Our target is a DNA-binding transcriptional regulator of the MarR family, from Bacillales.

Target sequence: MNEHNKNELLDIWLTLTHFQSKINDELEQALQEQFDLSLKEFYVLNFISQTEEKKLRLQQLQDMVGLSQSAISRLVGRMEAKNCGALQRHICEDDRRGVYTCITELGEKKLQKALVTFNEVLQSALLKDGLKSELQALIQKL

Starting binder: SLSPEDRLRAKIMAELAQFLLLVPAAEGVIDEEYARFLQEAIPKVFDKIIEYGYEELKKEVDELKRVEDPSEFAEAVEKLLEKYKEVDEKYR

Folding the sequences together gives this model.
Amino acid sequence: MNEHNKNELLDIWLTLTHFQSKINDELEQALQEQFDLSLKEFYVLNFISQTEEKKLRLQQLQDMVGLSQSAISRLVGRMEAKNCGALQRHICEDDRRGVYTCITELGEKKLQKALVTFNEVLQSALLKDGLKSELQALIQKL
Amino acid sequence: SLSPEDRLRAKIMAELAQFLLLVPAAEGVIDEEYARFLQEAIPKVFDKIIEYGYEELKKEVDELKRVEDPSEFAEAVEKLLEKYKEVDEKYR
Repeated sequence: MNEHNKNELLDIWLTLTHFQSKINDELEQALQEQFDLSLKEFYVLNFISQTEEKKLRLQQLQDMVGLSQSAISRLVGRMEAKNCGALQRHICEDDRRGVYTCITELGEKKLQKALVTFNEVLQSALLKDGLKSELQALIQKL
Repeated sequence: SLSPEDRLRAKIMAELAQFLLLVPAAEGVIDEEYARFLQEAIPKVFDKIIEYGYEELKKEVDELKRVEDPSEFAEAVEKLLEKYKEVDEKYR
């Protein structure tokens, strides 16, 4: 790889990271405003909802969300404590680490509505003039 | 041969293509300007993936460049990304 290719690849990587950060900020803002959900809380609901049993162990969620054990534990605890109870914890008697985090019926309904907003905001964010111009400039460097 | 650096470069390009394609192709909501942009941009991204060593994708990329309908284009890109993943698995 010559110097020009190496510099261009770094620039592409940094630009892509910037796009992702801006899109994540907009998603977070919309989810907070309409559903009182952070982006990570939304992902937790989605990951659990995609399972057959509608439950995951805390360690599985930790790996999927990319948070420390203490951070994911606090996040799930806050989600459980909210008035409508989108999540609920259950203790499994056959396993000393057998605490499951389950999505409730209210959590499923919230997730279904939040998915619509998520998709709409993502589409809108990609169509914004500033971001579209940045994407066009990035592609022209190829 | 396919170096670890070239695999990473290809992965970055594949992530860019996936990111660009995340816009849903809903009836009446597709921006025609954005759709034209994708039809130009995504083949260029895959040309880079081929340049990094993924030559098995060339036929599908050439076919993609001939697709005019935005919905058919998006479907073709999804299939191409699936093929990229299958080819990349050989190098793990």

Every structure and outcome we will look at is computed, not measured.

## Variant 1: R9L, A41Y, Y52D

We begin with the binder swaps R9L, A41Y and Y52D. R9, in helix 1, rests against target M1 and L9. In helix 2, A41 meets target I139, and Y52 grazes target M1 and L9.

Together they are a large predicted loss for binding. The variant cannot be placed reliably on the target, so we cannot tell which swap is responsible. We keep the starting design.

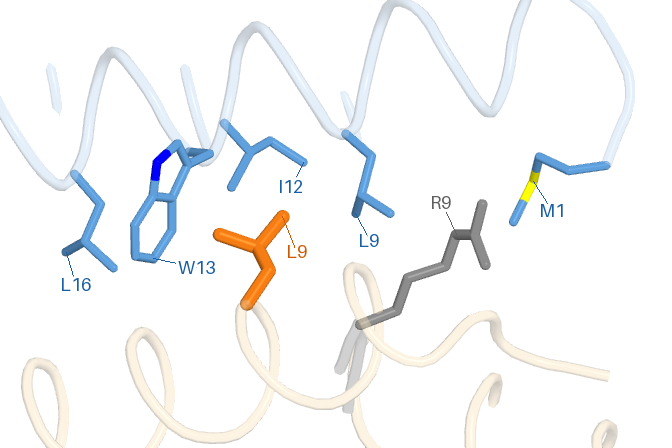
R9L laid onto the earlier pose near target M1, L9 and I12, with the old side chain gray, the new one orange and target residues blue. Here and below, any dashes link polar atoms that lie close in one sampled model; a bond that most other predictions lack is treated as absent in the text.

## Variant 2: M13F

Next comes M13F in helix 1, where methionine lies against target I12 and L142.

This variant is predicted to bind about as tightly as the best design so far, and we set it aside. The ring keeps the same partners, suggesting that either hydrophobic side chain fits. Meanwhile, binder K48 trades its contact with target L142 for a salt bridge to target E8.

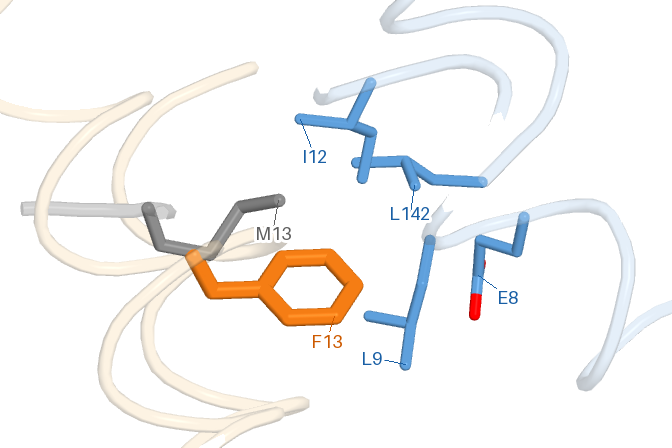
M13F beside target E8, L9, I12 and L142.

## Variant 3: F37W, P43V

Now take F37W and P43V, both in helix 2. F37 sits against target L135, Q136 and I139, while P43 has no lasting contact with the target.

The predicted binding outlook is positive, and this becomes the best design so far. W37 keeps the same neighbors, binder F19 picks up target L131, and binder V29 settles against target Q123 and L127. The larger ring may cover its patch better, or removing proline may steady the helix. We cannot separate the two.

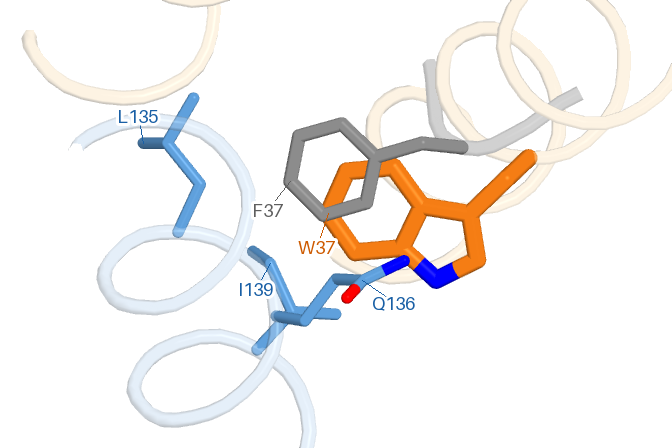
F37W beside target L135, Q136 and I139.

## Variant 4: F19I, V45M

Here we have F19I with V45M. The binder's F19, in helix 1, nestles among target L16, F19, I23, L126, L131 and L135. V45, in helix 2, just brushes target I139 and L142.

The pair is a large loss for predicted binding and is dropped. No dependable complex emerges. Plausibly isoleucine cannot fill the space the ring occupied, although V45M may contribute.

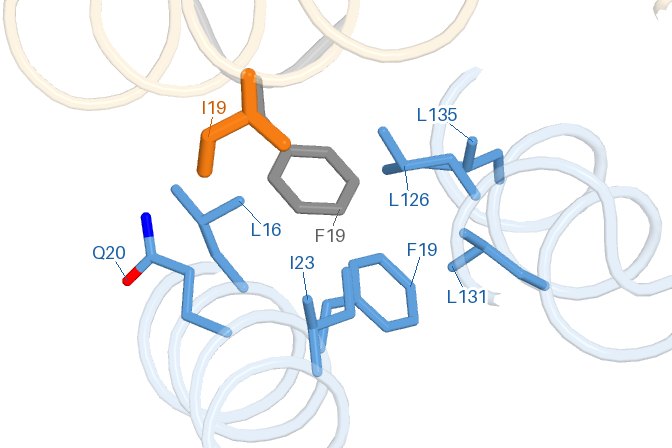
F19I laid onto the earlier pose, among target L16, F19, I23, L126, L131 and L135.

## Variant 5: E15L, F19L, A41W

Consider E15L, F19L and A41W. In helix 1, E15 lightly touches target W13 and L16, and F19 occupies that same hydrophobic cluster. A41, in helix 2, faces target I139.

We get a far looser predicted binder than the best design so far, with no trustworthy placement. Leucine may underfill the cluster, or tryptophan may crowd a spot where alanine already reaches the target.

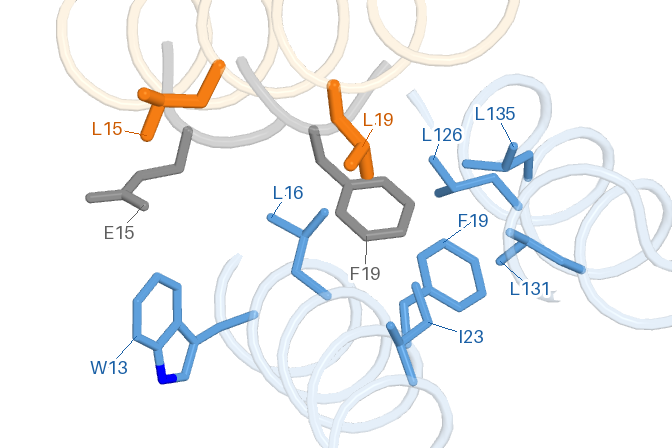
F19L and E15L with target W13, L16, F19, I23, L126, L131 and L135.

## Variant 6: E15P, W37F

This variant combines E15P with W37F. E15 skims target W13 and L16, and W37 covers target L135, Q136 and I139.

The computed outlook for binding is negative, so E15 and W37 stay. P15 makes no steady contact, and F37 keeps tryptophan's partners. Binder M13 loses target I12, and binder L16 loses target I139. Those losses flank the proline, which fits a disturbed helix 1, though the smaller ring may also cost something.

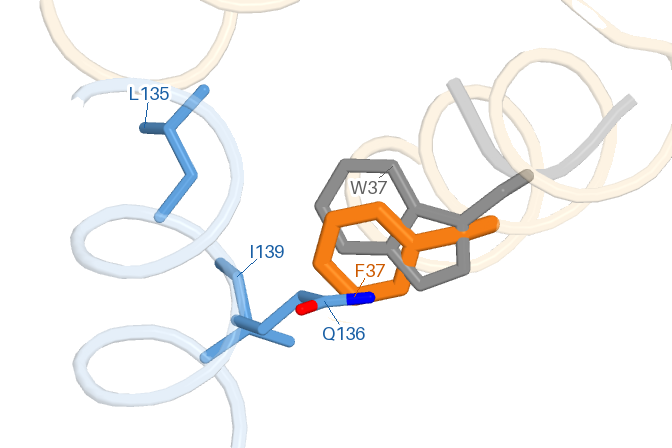
W37F beside target L135, Q136 and I139.

## Variant 7: Y34F

Y34F removes just a hydroxyl from helix 2, where the tyrosine leans on target K132.

Y34F is a predicted loss for binding, and we keep tyrosine. The ring still meets K132, and binder D31 gains a salt bridge to that lysine, but binder F19 loses target L131. The hydroxyl may suit this polar edge and help position the binder, although no hydrogen bond to the target shows up to explain it.

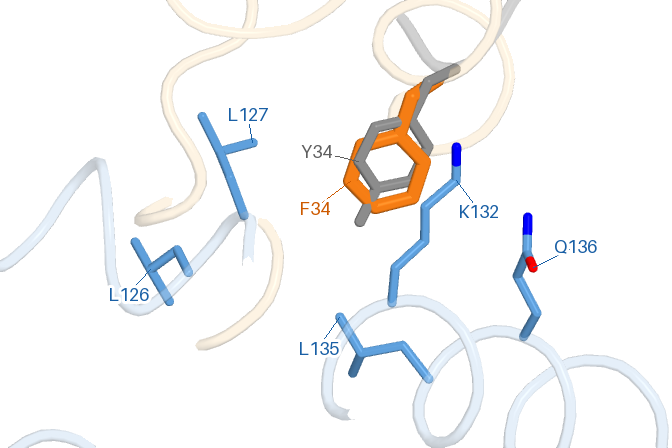
Y34F near target L127, K132, L135 and Q136.

## Variant 8: L22K, K44T

Let's turn to L22K and K44T. L22, in helix 1, grazes target L126. K44, in helix 2, hydrogen-bonds to the backbone of target I139 and L142 and lies against L142.

The result is predicted to bind far more loosely than the best design so far, and its position on the target is uncertain. Threonine is probably too short for those hydrogen bonds, and K22 would put a charge beside a hydrophobic patch. Either could matter.

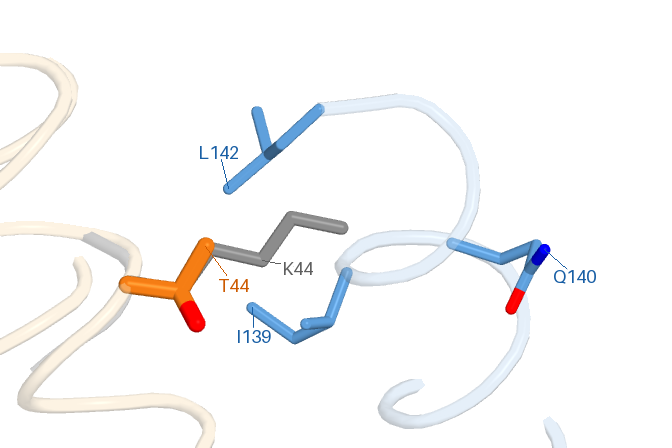
K44T laid onto the earlier pose beside target I139, Q140 and L142.

## Variant 9: V77A

V77A trims a side chain in helix 4 that makes no regular contact with the target.

The predicted binding outlook is favorable, and V77A joins the best design so far. Alanine does not engage the target either, while binder V29 loses its packing with target Q123 and binder I30 loses target L127. These contacts do not explain the gain; a subtle adjustment of the binder's fold is one possibility.

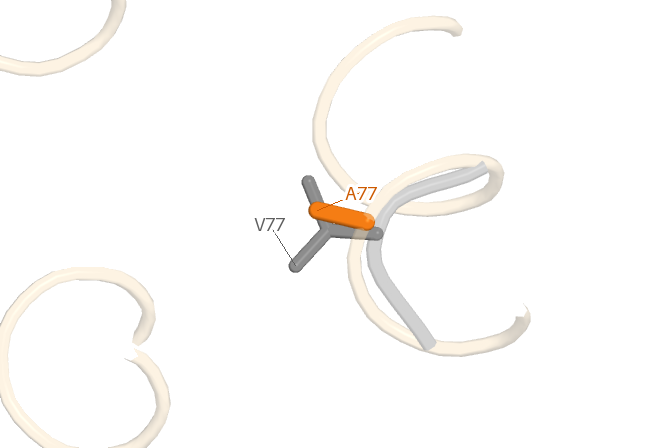
V77A, with no target residue close enough to be drawn.

## Variant 10: V45M

Now we see V45M alone. This helix 2 valine only just reaches target I139 and L142.

The swap is a loss for modelled binding and is not kept. Methionine presses against both residues, and binder I30 regains target L127. However, binder M13 loses target I12, and binder F19 loses target L131. The longer side chain may be nudging helix 1 out of place, so a closer local contact need not improve the whole interface.

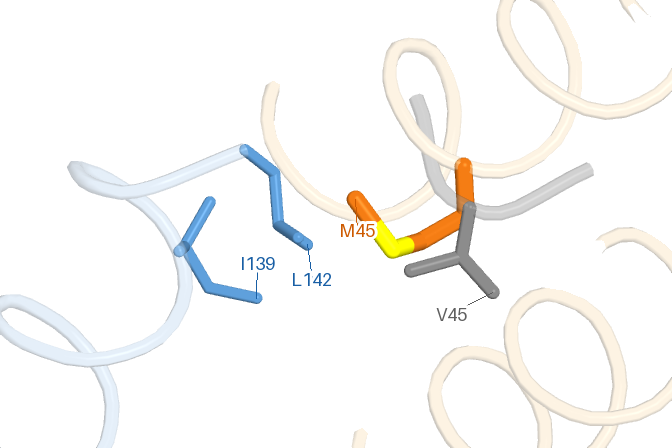
V45M beside target I139 and L142.

## Variant 11: Y34Q

With Y34Q, we return to the helix 2 tyrosine that rests on target K132.

This is a far looser predicted binder than the best design so far. Glutamine contacts target L127 instead. Binder F19 loses target L131, and binder L22 and P24 lose target L126, which binder V23 picks up. Since phenylalanine also fell short, this position seems to prefer a ring and a polar tip together.

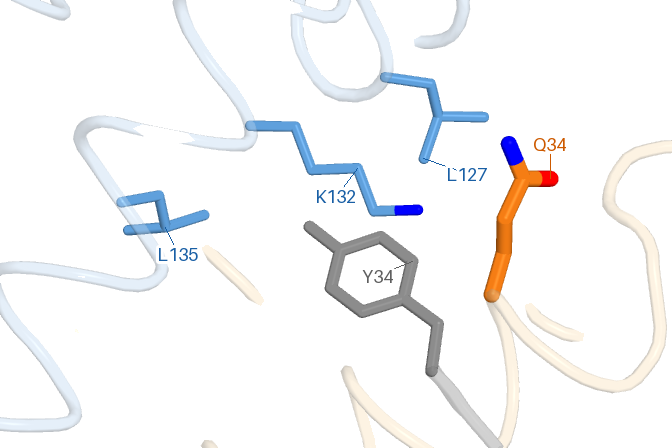
Y34Q near target L127, K132 and L135.

## Variant 12: R9K, I12V, E15F

R9K, I12V and E15F all lie in helix 1. R9 touches target L9, binder I12 touches target L9 and W13, and E15 rests on target W13.

The predicted outlook for binding is unfavorable, and none is kept. K9 only grazes target L9, V12 shifts from target W13 to target I12, and F15 covers target W13 and L16. Binder L22 loses target L126, and binder K48 loses target L142. Perhaps the shorter side chains give up more than the new ring supplies.

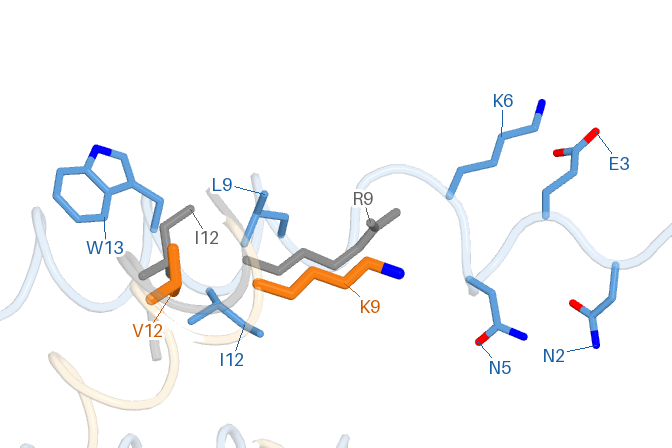
I12V and R9K near target N5, K6, L9, I12 and W13.

## Variant 13: D31W

D31W sits in the loop between helices 1 and 2, where aspartate forms a salt bridge with target K132.

D31W is a large predicted loss for binding, so aspartate stays. Tryptophan hydrogen-bonds to target Q123 and lies against Q123 and L127, but the salt bridge is gone. Binder F19, L22 and P24 lose target L131, L126 and Q123, respectively, though binder V23 gains L126. Both the missing charge and the added bulk could be unsettling helix 1.

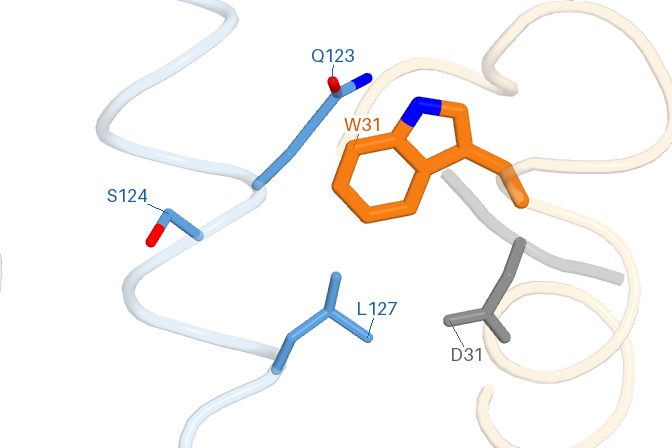
D31W near target Q123, S124 and L127, with the old binder laid onto the new pose.

## Variant 14: I12H, F19A, V23I

Back in helix 1, we have I12H, F19A and V23I. Binder I12 meets target L9 and W13, binder F19 fills the cluster around target F19, I23 and L131, and V23 brushes target L126 and L135.

We expect far looser binding than with the best design so far, and no reliable bound arrangement appears. Alanine probably leaves a cavity. Notice that every variant replacing binder F19 has ended this way, although each carried other swaps too.

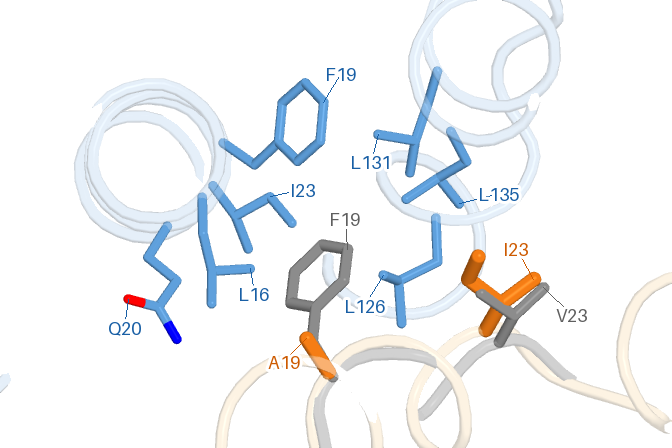
F19A and V23I laid onto the earlier pose, among target F19, I23, L126, L131 and L135.

## Variant 15: Q18R, I30P

Next are Q18R and I30P. Q18, in helix 1, has no consistent target partner, and I30, in the loop, lightly touches target L127.

The modelled binding outlook is negative, and we drop the pair. Contacts at these positions hardly change, yet binder P24 loses target Q123, L126 and L127. Proline may reshape the loop and shift the end of helix 1, though we cannot rule out an effect of R18.

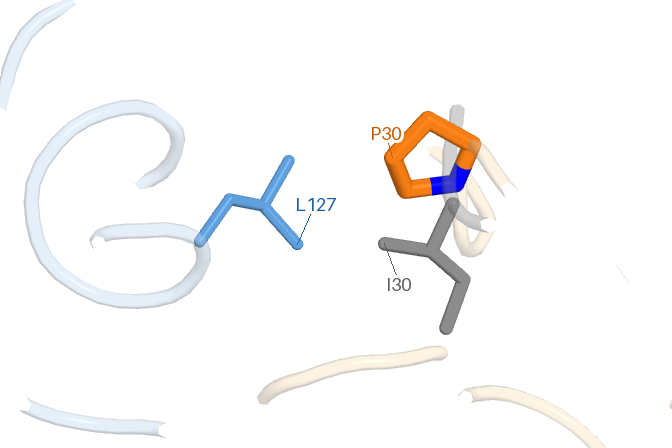
I30P beside target L127.

## Variant 16: L8V

L8V shortens a helix 1 residue that only skims target L9.

L8V is predicted to be roughly binding-neutral and is not carried forward. Valine has no steady hold on the target, which suggests that the original glancing contact contributes little.

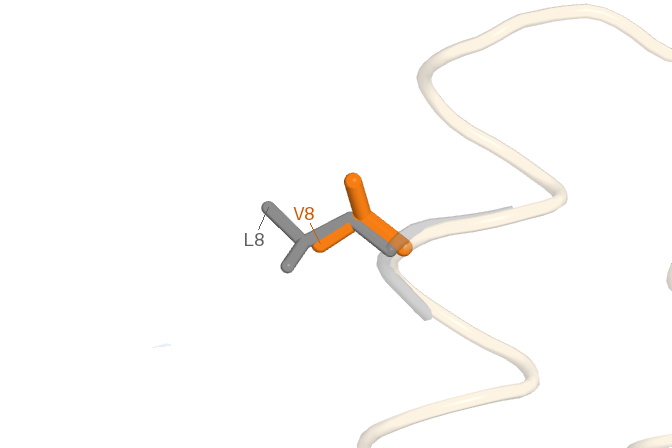
L8V, with no target residue near enough to be drawn.

## Variant 17: R9K, L20V, V29S

Now consider R9K, L20V and V29S. In helix 1, R9 meets target L9 and L20 meets target L135. In the loop, V29 rests against target L127.

This binder is predicted to be looser than the best design so far. K9 and V20 keep their partners, but S29 scarcely reaches L127. Binder F19 loses target L135, and binder P24 loses target Q123 and L126. Thinner hydrophobic cover over the target's leucines is a plausible cause, though no single swap is isolated.

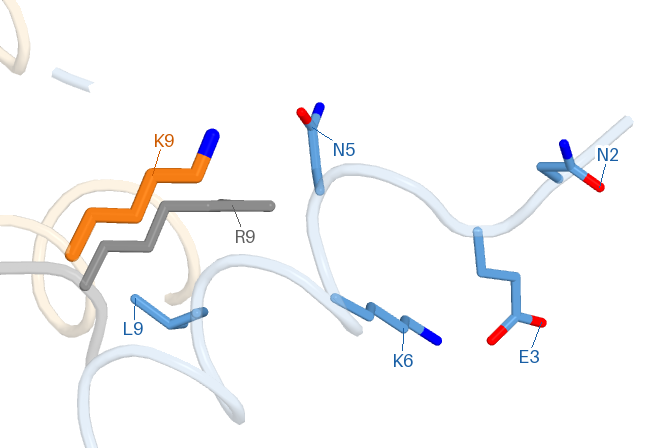
R9K near target N2, E3, N5, K6 and L9.

## Variant 18: M13F, P24L, A25K

Here M13F comes with P24L and A25K, all in helix 1. M13 lies against target I12 and L142, P24 against target Q123, L126 and L127, and A25 has no lasting target contact.

The predicted binding outlook is positive, making this the best design so far. F13 adds target E8 and L9 to methionine's partners, and binder L16 gains target I12. Neither L24 nor K25 holds the target, and binder V29 loses target L127, but binder A26 now lies against target Q123 and makes a backbone hydrogen bond to it. Removing proline may let the helix end settle differently. M13F alone was about neutral in the starting design, so the gain may depend on the combination.

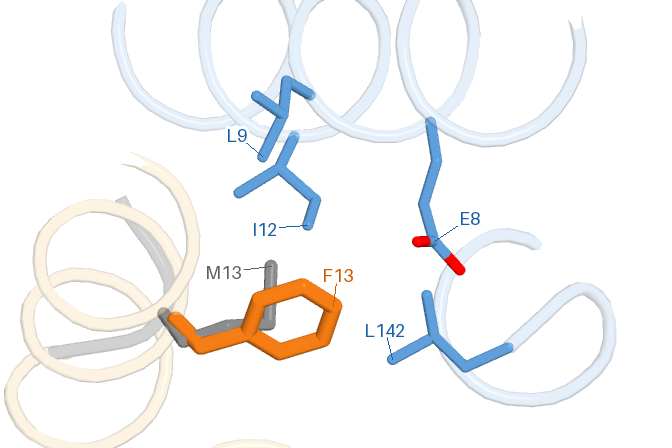
M13F among target E8, L9, I12 and L142.

## Variant 19: V23R, K44A

Take V23R with K44A. V23, in helix 1, grazes target L126, L127, L131 and L135. K44, in helix 2, hydrogen-bonds to the backbone of target I139 and L142.

The pair is a large predicted loss for binding and is dropped. R23 hydrogen-bonds to the backbone of target L126 and lies along L126, L127 and L135, and binder Y34 gains target Q136. A44, however, no longer holds the target. The cost may come from placing a charge among leucines, from losing lysine's hydrogen bonds, or from both.

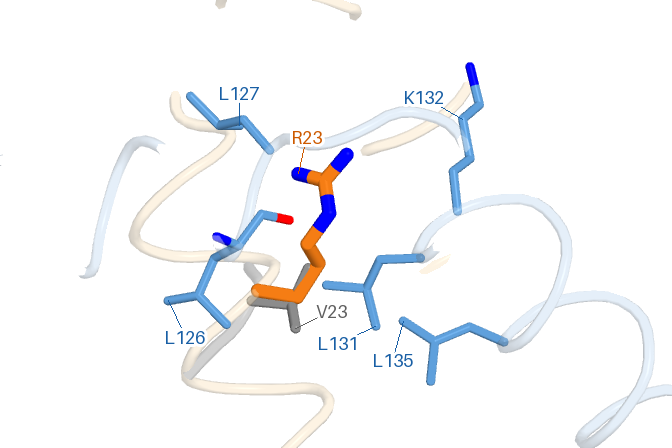
V23R among target L126, L127, L131, K132 and L135.

## What this target wants

The overall best is variant 18, which carries M13F, P24L, A25K, F37W, P43V and V77A. It is predicted to bind far better than the start, with a confidently modelled interface.

Final binder: SLSPEDRLRAKIFAELAQFLLLVLKAEGVIDEEYARWLQEAIVKVFDKIIEYGYEELKKEVDELKRVEDPSEFAEAAEKLLEKYKEVDEKYR

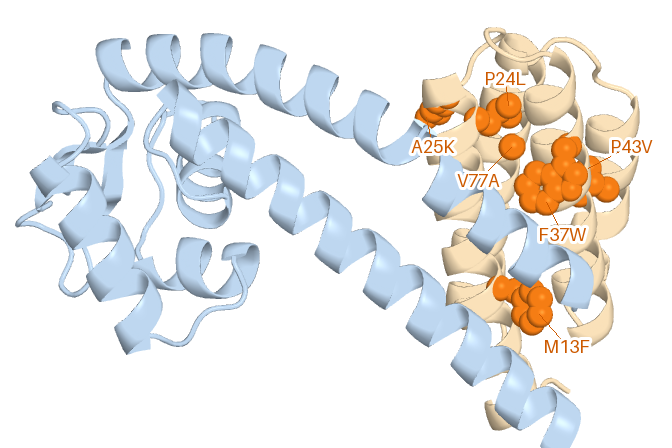
The final complex, with the target pale blue, the binder pale orange and side chains that differ from the start as orange spheres.

So what do the predictions favor? First, they favor a hydrophobic face on binder helix 1. Its F19 ring sits among target L16, F19, I23, L126, L131 and L135, supported by binder L20 and L22. Binder I12 and F13 cover the patch around target L9 and I12, with R9 alongside, and binder L16 spans target I12, L138 and I139.

On helix 2, they favor a large aromatic at 37 against target L135, Q136 and I139, and tyrosine at 34 beside target K132. Near target I139, the best design keeps small side chains at 41 and 45.

They also favor polar anchors around that core: an acid at 31 for target K132, lysine at 44 for the backbone of target I139 and L142, and a backbone hydrogen bond from A26 to target Q123.

The single swaps argue against replacing Y34, lengthening V45 or trading D31 for a bulky ring. With less certainty, the combined swaps argue against shrinking binder F19 or K44, putting charges at 22 or 23, or adding proline to helix 1 or the loop. Throughout, the predictions suggest judging a new contact by what happens to the rest of the interface.